# Side chains at the interface of a nanobody and a Bet v I-family protein

The target was a Bet v I/Major latex protein domain-containing protein from rosids.

Target sequence: MALSGASNYKAETVEAEVEIKSNSGKLFKLISNQHHDVPKASSDNVHDVAVHEGDWETSGSVKLWKYTLDGNVETLKEKVEIDEANKLVSLTALEGSHVLEKYKSCKIIFQVTPKSEGGLVKITLGYQRLNENDPPPHKYLRFLVNVIQDIDAHLLKE

Starting nanobody, numbered sequentially along the chain: QVQLVESGGGMVQPGGSLRLSCAASGFKFRYYDMSWVRRAPGKGPEWVSTINFRGDSTSYAESVEGRFTISRDNAKNTLYLQMNSLKPEDTALYYCAKEGITFDKFEFDYWGQGTQVTVSS

Backbone model:
Amino acid sequence: MALSGASNYKAETVEAEVEIKSNSGKLFKLISNQHHDVPKASSDNVHDVAVHEGDWETSGSVKLWKYTLDGNVETLKEKVEIDEANKLVSLTALEGSHVLEKYKSCKIIFQVTPKSEGGLVKITLGYQRLNENDPPPHKYLRFLVNVIQDIDAHLLKE
Amino acid sequence: QVQLVESGGGMVQPGGSLRLSCAASGFKFRYYDMSWVRRAPGKGPEWVSTINFRGDSTSYAESVEGRFTISRDNAKNTLYLQMNSLKPEDTALYYCAKEGITFDKFEFDYWGQGTQVTVSS
């Protein structure tokens, strides 16, 4: 539904697209409701994930992530929402050690588009800066690209 | 089951005040940004106000800024809209809306039945 009057409500985005060679359904499953497998797939980047509220599979559950970004071990609590029909998963930052020191809001959307072999993962990172002098979160976007690439490689070995 | 139930509408004279409430259930209210949207007779929906999940950041449409105040009580799973200095152009059906899954702040995954606000002499 399109709304009028929204000019005062603005978030910035940065995007990347990642071609994957593994089964797109399996990759979507892993990044949506099998997050406990991410540390195995991308061990250099993601160290742990735990359910804070809800469970591994229910849309709206909250998970706590531990990972290394730009040499820093960080934690981030995120609300996970899943749209299985559109192969879309959203992670919204709620609380964290680093991300919310620079951004007053941060949301990741992964959208998986299947192809005859493999697929395409579109990564969109939406944010609002706390300080206009802080850069867009390009390092975080690169980190997410690397994690998806690691997951793809992991799934191809199976 | 997600449920949003708006209340507090009514008929009021120009310059008057009303307070709208929205009772939420079926989801973890405290983790979702919430919005008020209105639909005037013969017009499409218009965004009115948004409050973030913590309740510490608010935004308003230019047409209501300074007159309306959005708030929330996460312990009671309730969203509010305090409307002061009401004008005839504020006449509309007011809806409570839950944050959608995408970045499109106007793509709500659920909204209520609405509560009617009528501002006339």

None of these binders was made or assayed, so every structure and outcome here is a computed prediction.

## CDR2 and CDR3 against the target's sheet

Let us begin with F53L/R54K, a poorer predicted binder than its parent, the starting design. In the parent, F53 rested on target L94, while R54 grazed target L94 and K104. Leucine may have covered that patch less well than a ring, but the mutant could not be placed reliably.

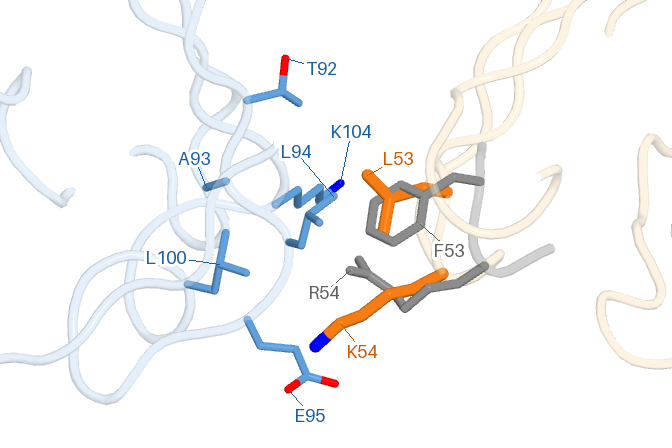
F53L/R54K near target T92, A93, L94, E95, L100 and K104, with old side chains gray, new ones orange and target residues blue. These views use one predicted model apiece and draw its polar contacts as dashes; a bond that most other predictions lack is treated as absent in the text.

With Y32F/F103S/K105D, the modelled interface deteriorated. Y32 had hydrogen-bonded to target E81, F103 had covered the sheet around target I109, and K105 had leaned on target Y9. No dependable structure emerged, though serine plausibly offered the sheet too little nonpolar surface.

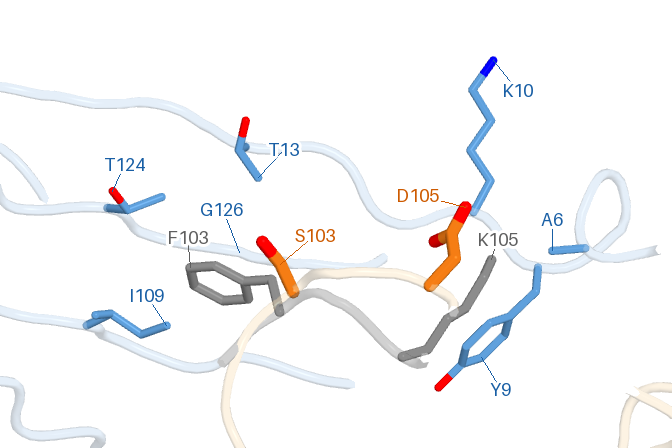
F103S/K105D overlaid on the parent's pose, with target A6, Y9, K10, T13, I109, T124 and G126.

I101F/F106L was predicted to be harmless but no gain, so the parent stayed. F101 kept isoleucine's packing on target E81, I82, D83 and L88 and extended it to V89 and S90, but lost backbone hydrogen bonds to target S90 and K107. L106 held target L3 and A6 while releasing Y9. The gains and losses may have cancelled.

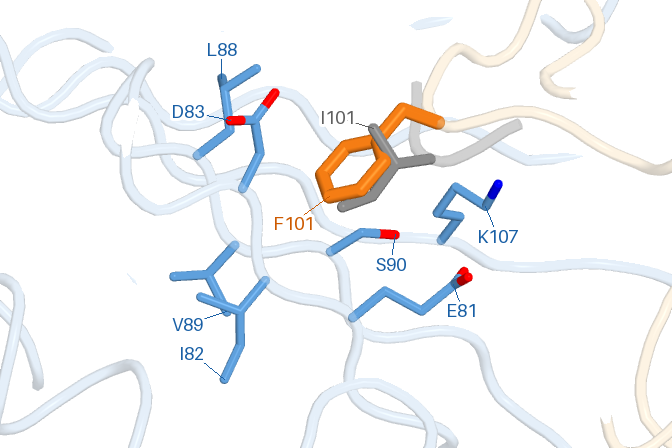
I101F among target E81, I82, D83, L88, V89, S90 and K107.

I101V/D109Y was expected to reduce affinity. It removed an acid lying near target E81, which should ease repulsion, but also shortened the well-packed I101. The new contacts were uncertain, so either the smaller valine or the bulky tyrosine could have been responsible.

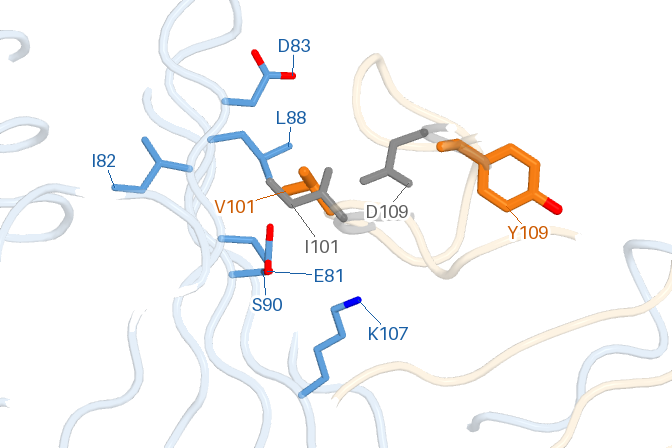
I101V/D109Y beside target E81, I82, D83, L88, S90 and K107.

Next came F103I, which improved the modelled interface and became the parent. Isoleucine kept the ring's contacts with target K107, I109, T124 and G126, giving up L125. Elsewhere, binder R54 gained a hydrogen bond to the backbone of target L94. This mutation acted alone, suggesting that a compact, branched hydrophobe suited these strands better than a ring.

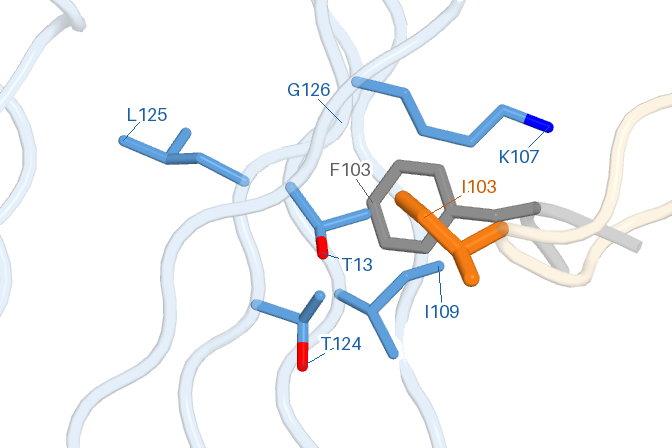
F103I against target T13, K107, I109, T124, L125 and G126.

Y32R/S59K/I101L was a far poorer predicted binder. Y32 had lain against target K79 and E81, S59 against target Y9, and I101 against the strands around target L88. The mutant found no settled position. Arginine may have repelled target K79, or leucine's different branching may have disturbed CDR3.

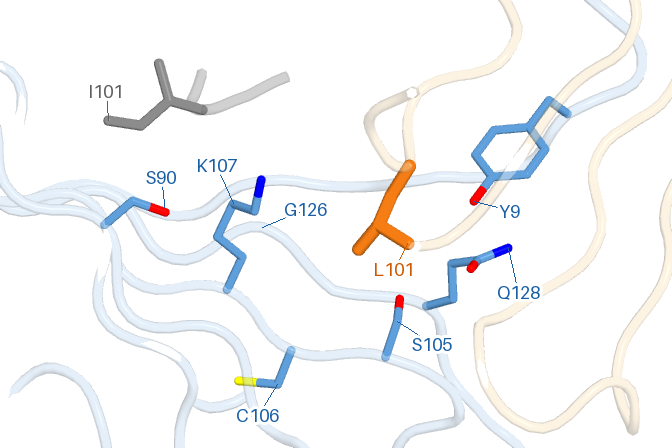
I101L overlaid on the parent's pose, with target Y9, S90, S105, C106, K107, G126 and Q128.

For F53V/I103Q, expected affinity fell sharply. Valine shrank the side chain covering target L94, and glutamine put a polar amide where isoleucine had met target I109. Both probably sacrificed hydrophobic contact, although the model was too uncertain to show it.

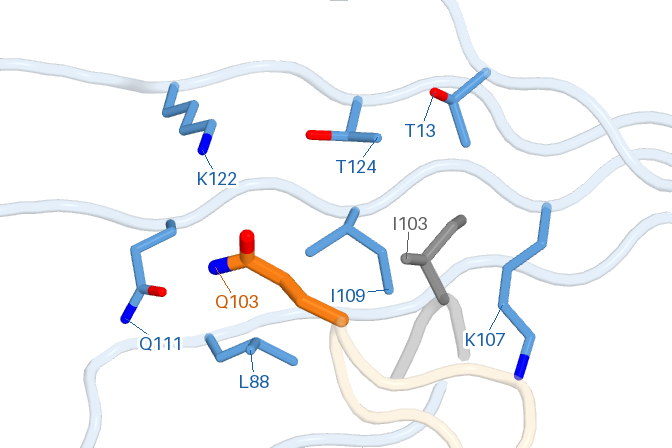
I103Q overlaid on the parent's pose, with target T13, L88, K107, I109, Q111, K122 and T124.

## Around target E81 and the rim of the site

Y32F/S57Y/F108I was predicted to be helpful and was carried forward. F32 stayed against target K79 and E81, without the hydrogen bond. Y57 settled onto target K104, which serine had only brushed, while I108 left target L3 and scarcely reached M1. Binder S59 and K105 lost target Y9, and binder T102 lost its backbone bond to target K107. The new tyrosine may have outweighed these losses, but no mutant isolated it.

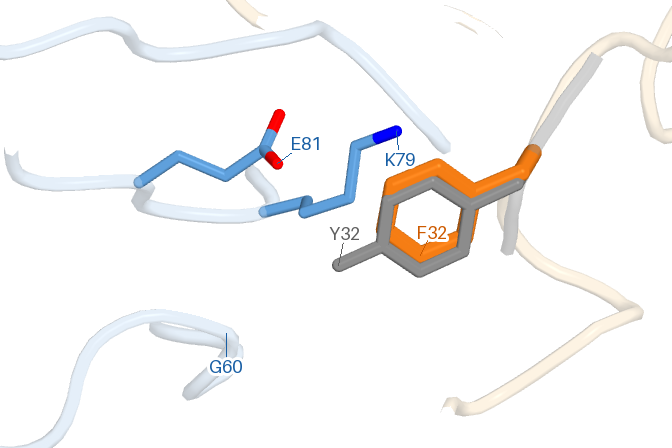
Y32F beside target G60, K79 and E81.

F32Y/T102G was expected to enhance affinity, and it became the parent in turn. The restored hydroxyl bonded to target E81 again, while glycine, like threonine, hardly met target K107 and I109. The hydrogen bond is an attractive explanation, though glycine may also have let CDR3 bend more easily.

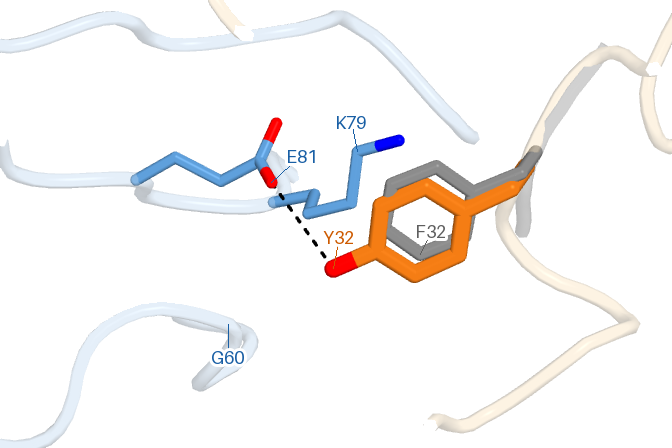
F32Y beside target G60, K79 and E81.

Under K98R/I101M/D104I, the modelled interface deteriorated badly. R98 lost lysine's salt bridge to target E81 despite keeping the charge, and binder Y32 lost hold of that acid too. M101 still packed, but without the backbone bonds to target S90 and K107. D104 had lain along target Y9, K10 and A11, bonding to the A11 backbone, whereas I104 met target T13 instead. New packing apparently could not replace this polar network.

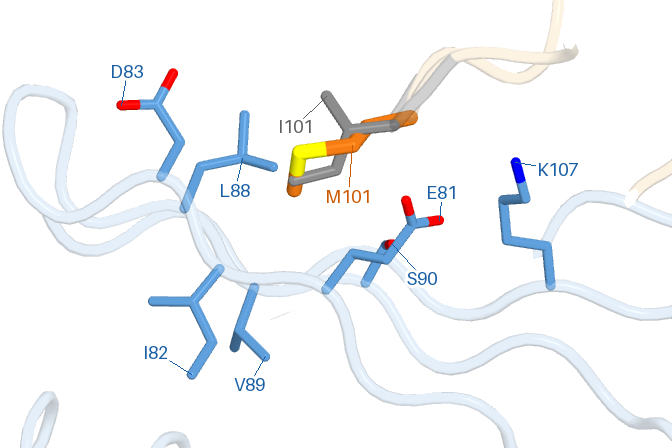
I101M among target E81, I82, D83, L88, V89, S90 and K107.

R54M/Y57D/D104I was predicted to be very harmful. Hydrophobes replaced R54 and D104, whose side chains had bonded to the target backbone at L94 and A11, and a short acid replaced the ring lying on target K104 and L130. With no trustworthy complex, these losses could not be weighed separately.

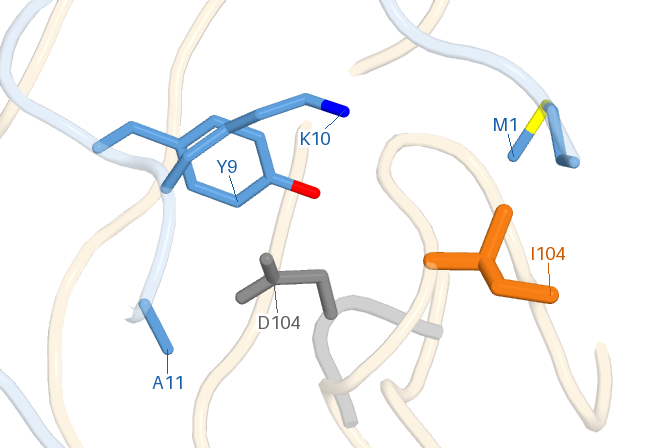
D104I overlaid on the parent's pose, with target M1, Y9, K10 and A11.

## CDR1 and the charges at target E53 and K79

R30H/Y32W gave a much poorer predicted binder. R30 had formed a salt bridge with target E53, which a shorter, mostly neutral histidine would struggle to keep. Tryptophan added bulk and lacked the hydroxyl that Y32 offered target E81. Both explanations are inferences, since the mutant's placement was unresolved.

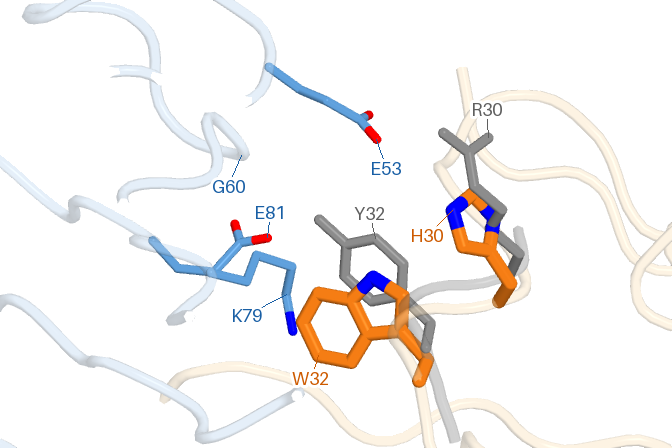
R30H/Y32W near target E53, G60, K79 and E81.

Y31N/E99K/G102Q was expected to reduce affinity greatly, and its contacts could not be read. Y31 had hydrogen-bonded to target E53 and lain across target V62 and L94, a span probably beyond asparagine. E99 had paired with target K79 and K107, so lysine there likely met repulsion. Glutamine may also have restricted the loop at binder position 102.

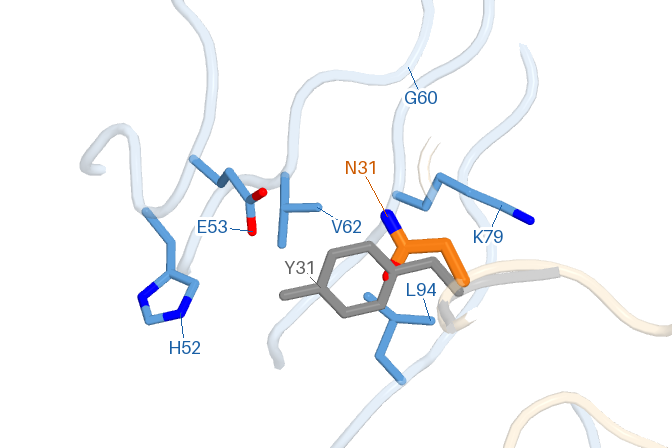
Y31N overlaid on the parent's pose, with target H52, E53, G60, V62, K79 and L94.

With Y31R/R54Y/K105F, the modelled interface deteriorated severely, leaving no clear binding mode. K105 had lacked a steady partner, so suspicion fell on losing the Y31 ring and R54's hydrogen bond, both of which had engaged target L94.

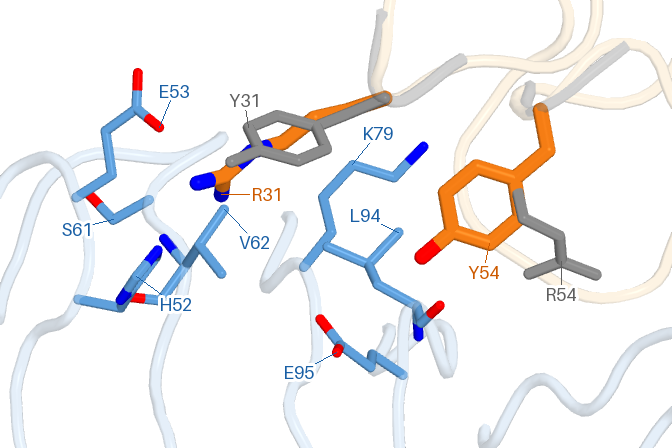
Y31R/R54Y overlaid on the parent's pose, with target H52, E53, S61, V62, K79, L94 and E95.

## Salt bridges and the strands beneath CDR3

E99Y/I103H was predicted to be strongly harmful. Tyrosine removed the charge facing target K79 and K107, and histidine brought a polar ring to the patch formed by target T13, I109, T124 and G126. Either could explain why no convincing complex formed in the model.

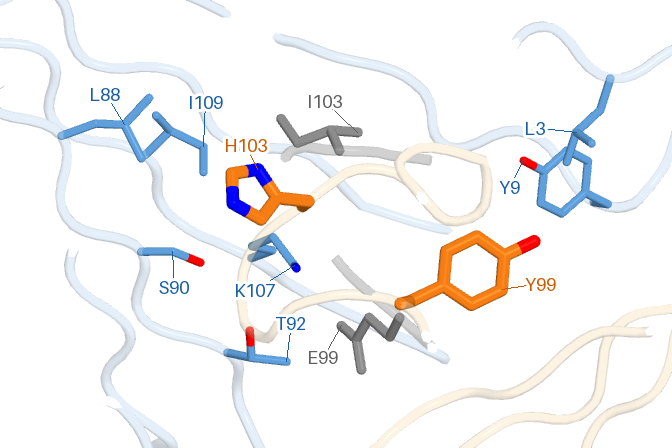
E99Y/I103H overlaid on the parent's pose, with target L3, Y9, L88, S90, T92, K107 and I109.

Expected affinity dropped steeply with R30N/Y32L/K98H. In the parent, R30 had paired with target E53, while Y32 and K98 both held target E81. The new geometry was unreliable, but the replacements probably left both acids short of partners.

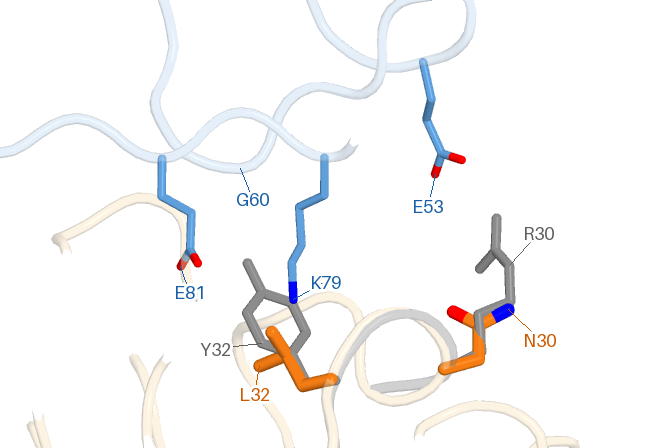
R30N/Y32L overlaid on the parent's pose, with target E53, G60, K79 and E81.

G100R/I103M was a far poorer predicted binder, with no well-defined position on the target. The G100 backbone had bonded to target K107, where arginine could add both crowding and like charge. Flexible methionine may also have fitted around target I109 less snugly than isoleucine.

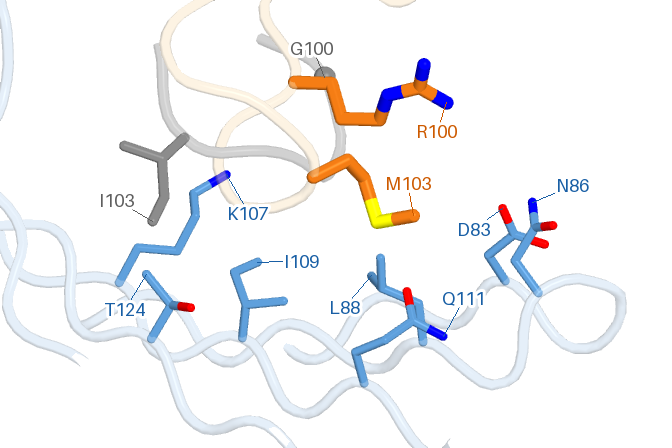
G100R/I103M overlaid on the parent's pose, with target D83, N86, L88, K107, I109, Q111 and T124.

## The interface as a whole

The best design in this series carried S57Y/T102G/F103I/F108I. It was a far better predicted binder than the start, and its interface was modelled with confidence.

Final sequence: QVQLVESGGGMVQPGGSLRLSCAASGFKFRYYDMSWVRRAPGKGPEWVSTINFRGDYTSYAESVEGRFTISRDNAKNTLYLQMNSLKPEDTALYYCAKEGIGIDKFEIDYWGQGTQVTVSS

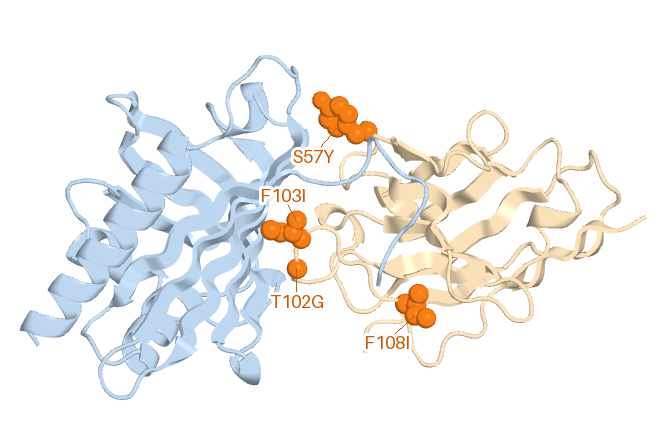
The final complex, with the target pale blue, the binder pale orange and side chains differing from the start as orange spheres.

So what did this target want? The predictions favored complementary charges: binder K28 and R30 facing target E53, binder K98 facing target E81, and binder E99 between target K79 and K107. Tyrosines at binder positions 31 and 32 combined packing with hydrogen bonds to the same target acids, while binder R54 and D104 bonded to the target's backbone.

Against the sheet, the predictions favored hydrophobes at binder positions 101 and 103, next to glycines at 100 and 102. Isoleucine at 103 was the only gain traced to a single mutation, and 101 took isoleucine or, alongside F106L, phenylalanine. Aromatics completed the site, with binder F53 on target L94, binder Y57 on target K104 and L130, and binder W47 and F106 on the target's N-terminal loop.

The predictions disfavored mutants that removed or reversed the paired charges, replaced Y31 or F53, put bulk at binder position 100, or made 103 polar. Even K98R lost its salt bridge in the model. Because these mutations came in combinations, each individual warning remains an inference.